User: Which surface does my 83-residue minibinder cover on its target, the surface-adhesin protein E-like domain-containing protein from Cyanophyceae?

Target: MLQRLYRIVPLPFITLILVSGLEPVSAEETLIDAQCQLYPPINVTANCSVASFIDPAKVEIYNDDRKFWRRVDYYRRGSDRNQITRSLLYENVDCIERKIATLRTIDYSRTGQYSQIKPLKFILPEQQTGAQKNIVSFVCNLQ

Starting binder: MDFRDLIDLDKIKSIEDLKEYLREELDFNRVDELTDKQLENIKKGLKIYEENPDKAELEIYFANGKLIVILRFDSGEEIRISE

Expert: It covers an exposed strand edge around target Gln113 to Lys118, where binder Leu58 and Ile60 pair backbones with target Ile117 and Ser115. Target Ile117 offers a hydrophobic patch, with charged Arg104 and Lys121 nearby. The structures and effects on binding here are a model's predictions, presumably sensible but never measured.

User: What do binder mutations Leu6Gln, Glu24Pro and Asp74Asn do?

Expert: Leu6 grazes target Leu120, Glu24 has no regular partner, and Asp74 forms a salt bridge with target Lys121. The mutant ranks worse and cannot be placed reliably. Neutralizing the bridge or putting proline in the first helix could be responsible.

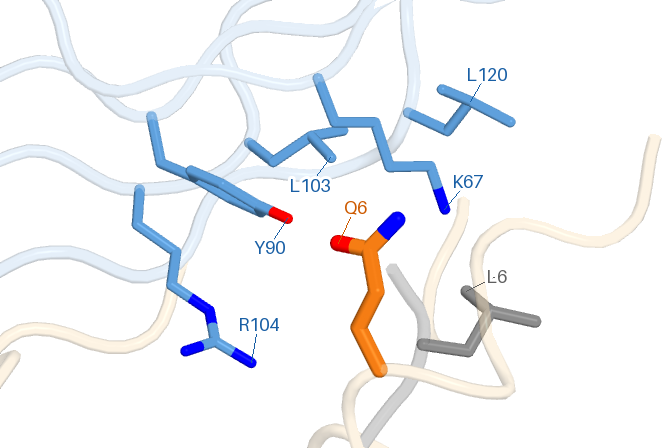
Leu6Gln is shown with the old side chain gray, the new one orange, and target residues including Leu103, Arg104 and Leu120 blue. The close-ups each come from a single predicted structure, whose polar contacts are dashed; the text goes by what most predictions agree on, which may be fewer bonds.

User: What about Tyr21Arg, Leu22Gln and Asp54Arg?

Expert: Tyr21 brushes target Ile117, Leu22 makes no lasting contact, and Asp54 skims target Pro119 to Lys121. Predicted affinity is lower than for the start, with no clear binding mode. Replacing hydrophobic helix residues with polar ones may weaken the binder's core.

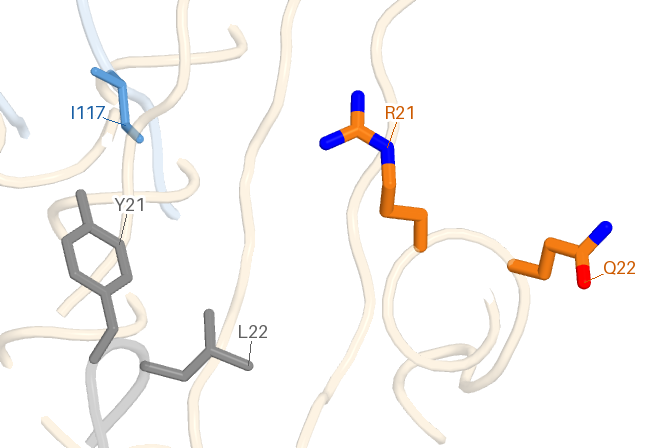
Tyr21Arg and Leu22Gln are overlaid on the earlier pose with target Ile117.

User: And Glu24Gln, Glu25His and Lys55Pro?

Expert: Glu24 has no partner, Glu25 packs against and salt-bridges target Arg104, and Lys55 grazes target Pro119. This mutant is inferior by the score, and its placement is uncertain. The contacts do not single out a cause.

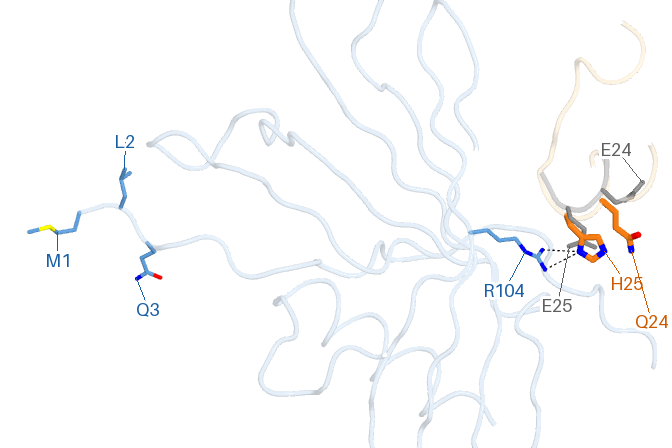
Glu25His and Glu24Gln appear with target residues including Arg104.

User: How do Arg30Tyr, Tyr49Phe and Glu57Ser fare?

Expert: Arg30 has no stable contact. Tyr49 rests on target Ile117 and Lys118, hydrogen-bonding to the latter's backbone, while Glu57 engages target Gln116, Lys118 and Pro119. The mutant ranks better and becomes the current lead.

The pose shifts, and Tyr30 lies against target Gly112 and Gln113, with binder Phe28 and Asn29 also reaching Gln113. Phe49 keeps its packing without the hydrogen bond, and Ser57 only rests on target Lys118. The closer fit of the binder's loop plausibly outweighs the lost polar contacts, though no mutation is isolated.

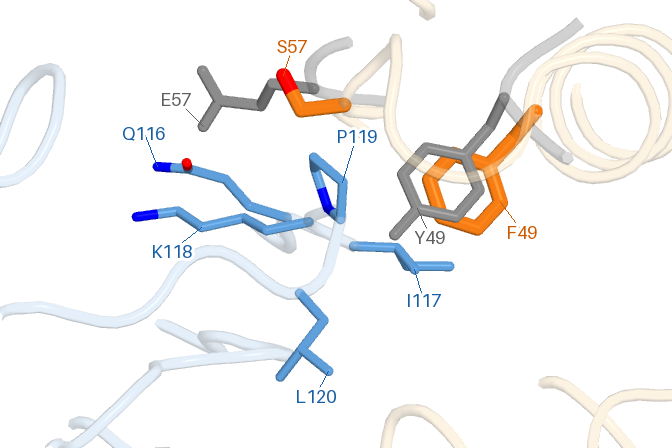
Glu57Ser and Tyr49Phe appear with target Gln116 through Leu120.

User: From that lead, what about Phe49Gln, Ser57Ala and Ile60Leu?

Expert: Phe49 covers target Ile117 and Lys118, Ser57 touches that lysine, and Ile60 pairs with target Ser115. Predicted affinity is far lower, and no dependable pose emerges. Polar glutamine probably suits the hydrophobic patch less than either aromatic ring.

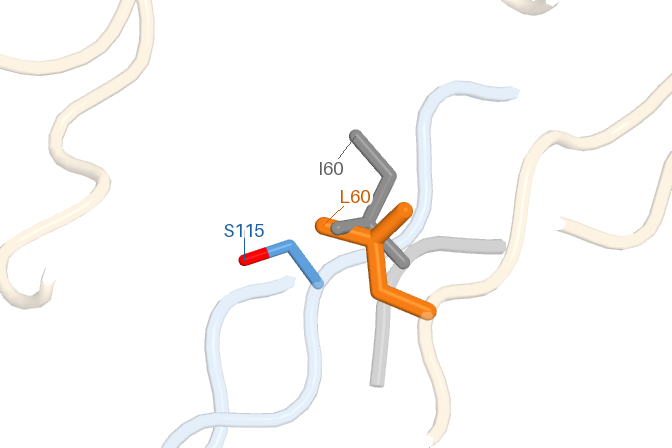
Ile60Leu is overlaid on the earlier pose with target Ser115.

User: What happens with Ile7Arg, Tyr30Leu and Asp54Met?

Expert: Ile7 now lacks a consistent partner, Tyr30 lies on target Gly112 and Gln113, and Asp54 skims target Pro119 to Lys121. The mutant ranks far worse, with its position unresolved. A flat ring may fit over the glycine better than branched leucine does.

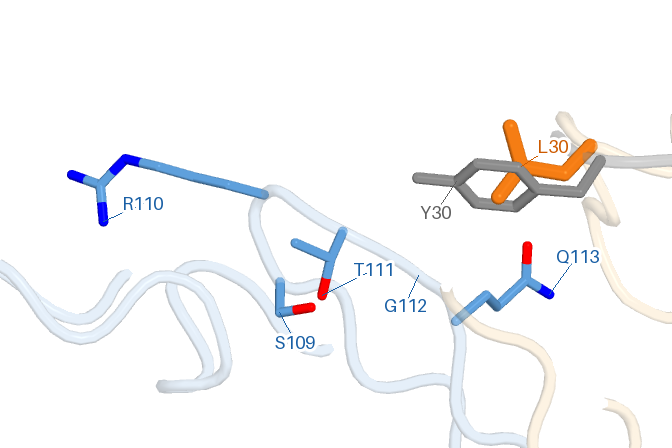
Tyr30Leu appears with target Ser109 through Gln113.

User: And Asp2Ser, Glu25Ser and Ala63Glu?

Expert: Asp2 has no regular contact, Glu25 salt-bridges target Arg104, and Ala63 just reaches target Thr111 and Gly112. These mutations are expected to enhance affinity greatly, and all three join the current lead.

Glu63 packs against the same pair and hydrogen-bonds to target Thr111 and Tyr114. Ser25 holds target Arg104 through a backbone hydrogen bond, Ser2 stays free, and binder Phe3 settles against target Lys67. A carboxylate suits hydroxyl-bearing partners, so Glu63 may contribute, but the gain belongs to the set.

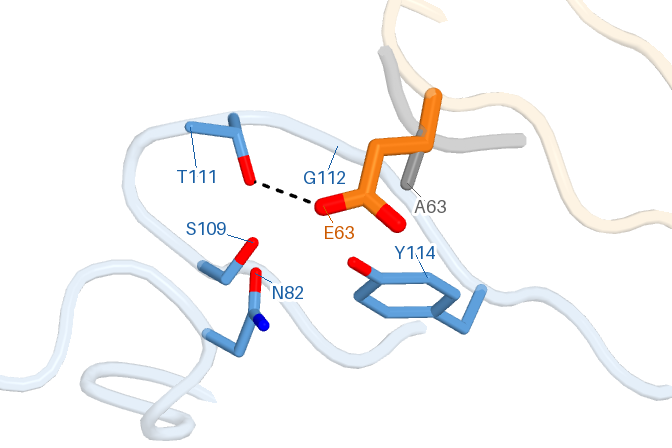
Ala63Glu appears with target residues including Thr111, Gly112 and Tyr114.

User: What do Leu6Trp, Phe62Gln and Glu63Gln do?

Expert: Leu6 has no steady partner, Phe62 pairs backbones with target Gln113, and Glu63 bonds to target Thr111 and Tyr114. By the score, the mutant is far inferior. Trp6 reaches target Leu103, Pro119 and Leu120, but both glutamines disengage and binder Tyr30 loses its packing. The new contacts apparently cannot compensate for loosening the region around target Gln113.

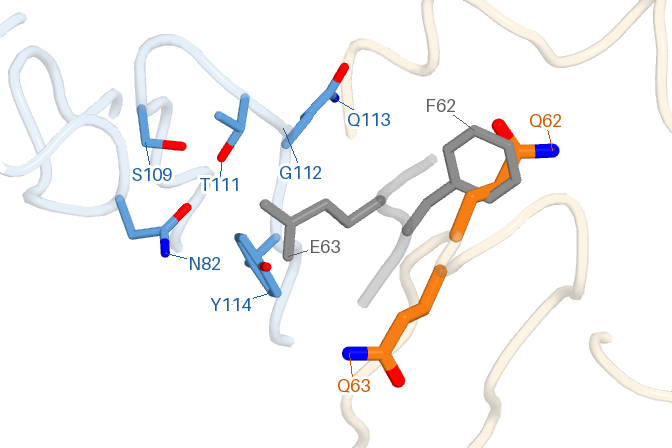
Glu63Gln and Phe62Gln appear with target residues including Thr111, Gln113 and Tyr114.

User: How about Leu6Asp, Leu46Phe and Glu63Ile?

Expert: Leu6 is unengaged, Leu46 grazes target Ile117, and Glu63 bonds to target Thr111 and Tyr114. Predicted affinity is much lower. Asp6 gains a salt bridge to target Arg104 and Phe46 presses on Ile117, while Ile63 keeps the packing but loses the hydrogen bonds. That suggests filling the space at position 63 is insufficient, although the other mutations may carry costs too.

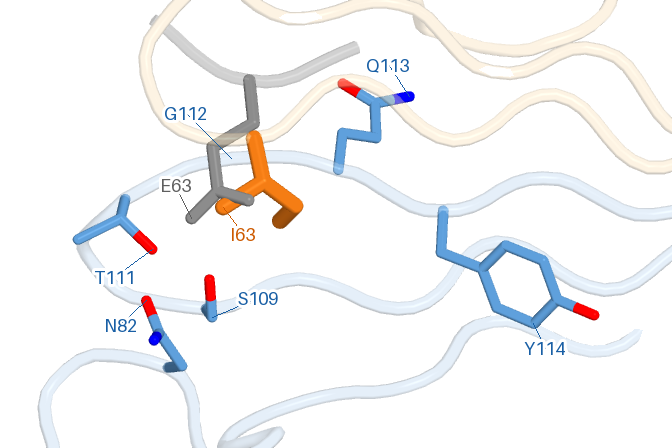
Glu63Ile appears with target residues including Thr111, Gly112 and Tyr114.

User: And Asp27Gln, Ser57Asp and Leu58His?

Expert: Asp27 touches target Leu88 and hydrogen-bonds to target Tyr108 and Gln113. Ser57 skims target Ile117 to Pro119, and Leu58 pairs with and packs against Ile117. The mutant ranks far worse and has no trustworthy pose. Glutamine may disturb the aspartate's bonds, and histidine may be too polar for the patch.

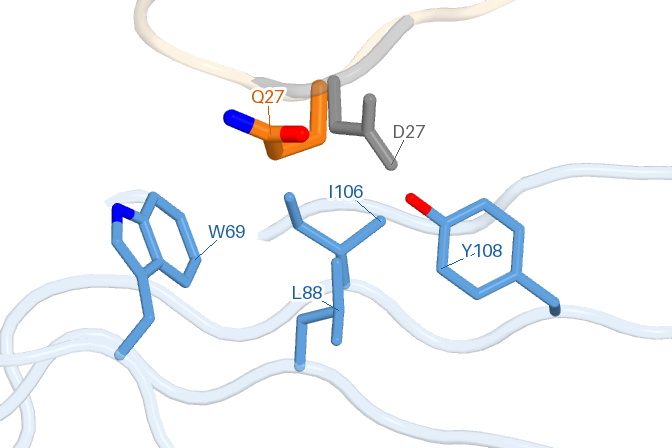
Asp27Gln is overlaid on the earlier pose with target Trp69, Leu88, Ile106 and Tyr108.

User: What about Leu6Met, Leu26Phe and Glu59Gln?

Expert: Leu6 has no partner, Leu26 sits against target Ile117 with a backbone bond to target Gln113, and Glu59 rests on target Gln116. The set is expected to reduce affinity sharply. The arrangement is uncertain, but phenylalanine could be too bulky at position 26.

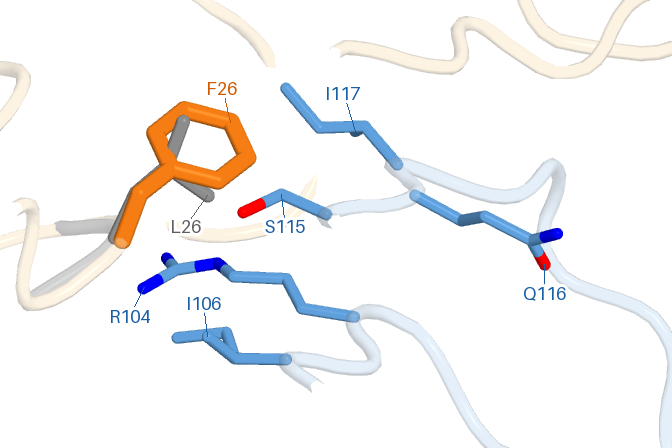
Leu26Phe is overlaid on the earlier pose with target residues including Ile106 and Ile117.

User: How do Asp27Ile, Ala56Tyr and Ile60Ser compare?

Expert: Asp27 bonds to target Tyr108 and Gln113, Ala56 brushes target Ile117 to Pro119, and Ile60 pairs with target Ser115. This mutant is far inferior by the score, without a settled pose. Isoleucine cannot make a side-chain hydrogen bond, and serine may destabilize the pairing strand.

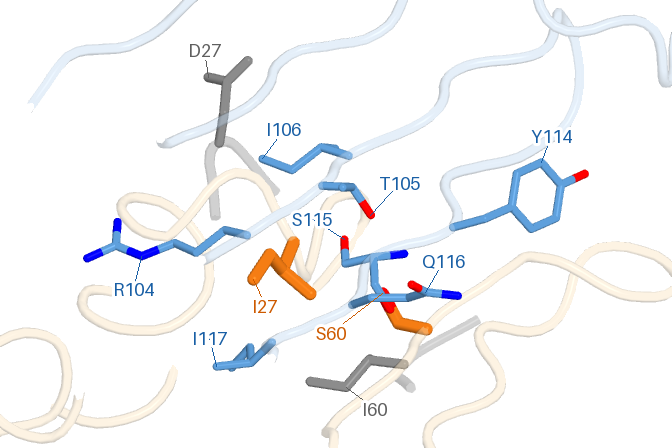
Asp27Ile and Ile60Ser are overlaid on the earlier pose with target residues including Ile106 and Ser115.

User: And Phe3Tyr, Ser25Gln and Leu26Phe?

Expert: The old residues contact target Lys67, Arg104 and Ile117, respectively. Predicted affinity is far lower, and placement is unreliable. The recurrence of Leu26Phe supports crowding as an explanation without proving it.

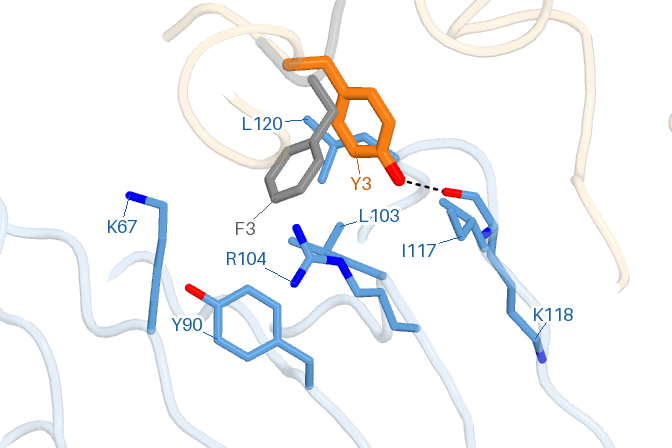
Phe3Tyr appears with target residues including Lys67, Tyr90 and Leu103.

User: What do Leu26Tyr, Asp27Gly and Ala56Ser do?

Expert: Leu26 packs against target Ile117, Asp27 bonds to target Tyr108 and Gln113, and Ala56 skims target Ile117 to Pro119. The mutant ranks much worse, with no convincing pose. Another ring may crowd position 26, while glycine removes a bonding side chain and could loosen the loop.

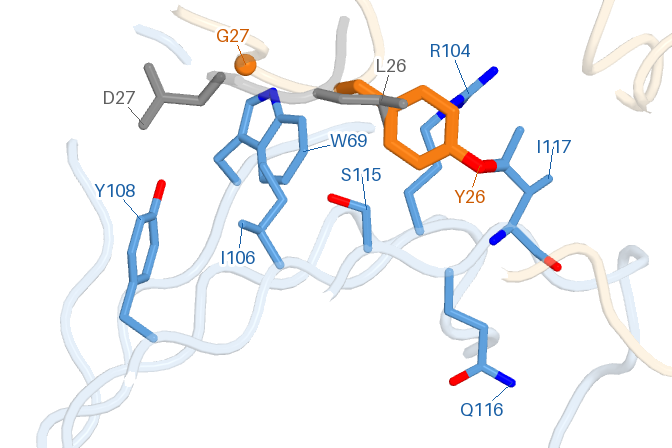
Leu26Tyr and Asp27Gly appear with target residues including Ile106, Tyr108 and Ile117.

User: How about Ala56Leu, Glu59Asp and Asp74Gly?

Expert: Ala56 lightly touches target Ile117 to Pro119, Glu59 rests on target Gln116, and Asp74 salt-bridges target Lys121. These mutations are expected to reduce affinity. Leu56 stays marginal and Asp59 gains hydrogen bonds to target Tyr114 and Gln116. However, the salt bridge disappears, and binder Asn29 and Phe62 lose their backbone bonds to target Gln113. Those losses probably outweigh the gains.

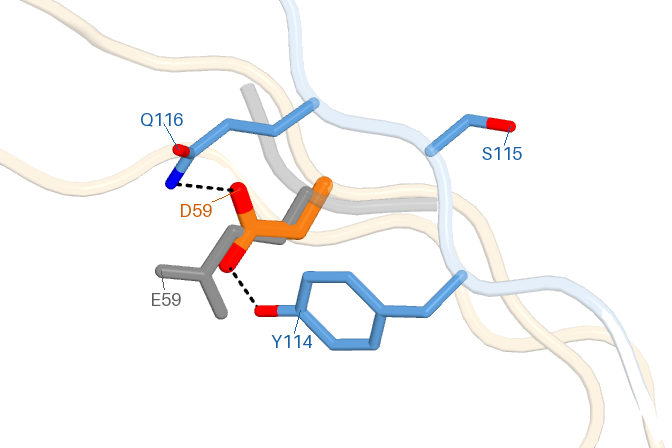
Glu59Asp appears with target Tyr114, Ser115 and Gln116.

User: And Tyr30Glu, Phe62Glu and Glu63Gln?

Expert: All three old residues engage the target stretch from Thr111 to Tyr114. Predicted affinity is much lower, and the binding mode is unclear. Trading two rings for charges may cost both interface packing and binder stability.

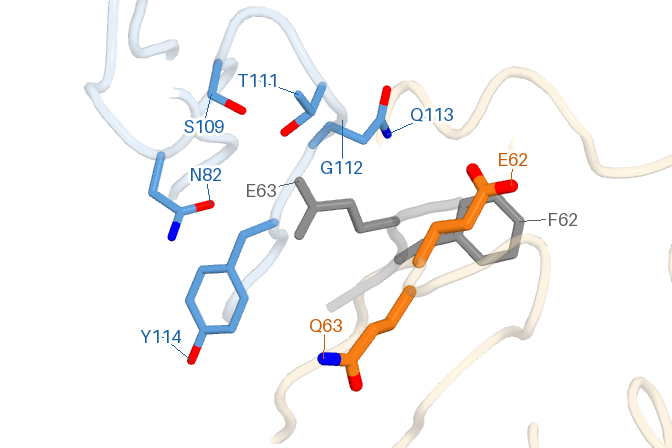
Glu63Gln and Phe62Glu appear with target residues including Thr111, Gln113 and Tyr114.

User: What about Asp5Asn, Asn29Lys and Asn64Glu?

Expert: Asp5 grazes target Arg104, Asn29 has a backbone bond to target Gln113, and Asn64 brushes target Thr111. The mutant is superior by the score and becomes the current lead.

Asn5 hydrogen-bonds to target Arg104 and the backbones of target Leu103 and Lys118, plausibly because its amide can donate bonds as well as accept them. Lys29 keeps the backbone bond and lies against target Tyr108, while Glu64 packs against Thr111 and salt-bridges target Arg81. Any of the three may contribute.

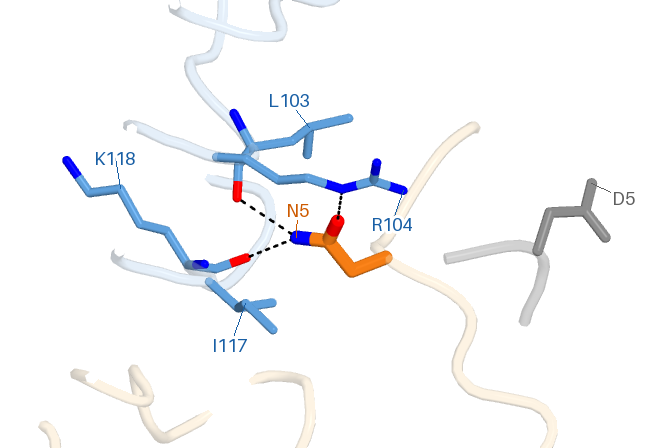
Asp5Asn appears with target Leu103, Arg104, Ile117 and Lys118, with the old binder overlaid on the new pose.

User: Which design is best overall?

Expert: That lead, which ranks far better than the start and has a confidently predicted interface. It carries Asp2Ser, Asp5Asn, Glu25Ser, Asn29Lys, Arg30Tyr, Tyr49Phe, Glu57Ser, Ala63Glu and Asn64Glu.

Final binder: MSFRNLIDLDKIKSIEDLKEYLRESLDFKYVDELTDKQLENIKKGLKIFEENPDKASLEIYFEEGKLIVILRFDSGEEIRISE

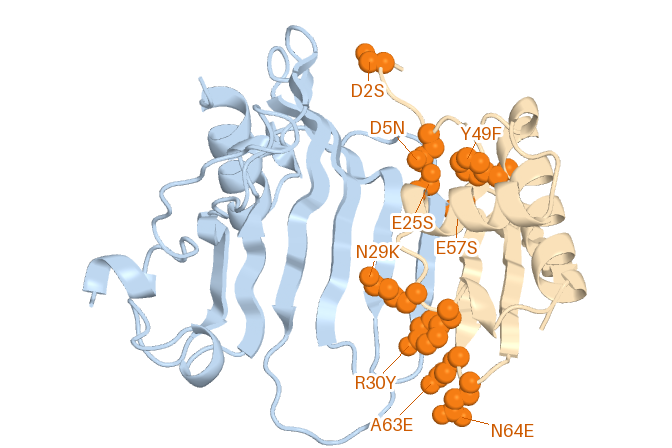
The final complex shows the target in pale blue and the binder in pale orange, with side chains changed from the start as orange spheres.

User: What does this target want from a binder?

Expert: The predictions favor a strand whose positions 58, 60 and 62 pair with the backbones of target Ile117, Ser115 and Gln113, with hydrophobic binder Leu26, Phe49 and Leu58 surrounding Ile117. In the binder's loop, they favor Asp27 bonding to target Tyr108 and an aromatic residue at 30 over target Gly112 and Gln113.

Around the rim, they favor matched polar groups: glutamate at 63 for target Thr111 and Tyr114, an amide at 5 for exposed target backbone, and acids at 64 and 74 for target Arg81 and Lys121.

Since the mutations come in groups, individual preferences remain inferences. With that caution, the predictions argue against rings at 26, replacing Asp27 or Glu63, polar residues at 49, 58, 60 or 62, and gaining peripheral contacts at the expense of strand pairing.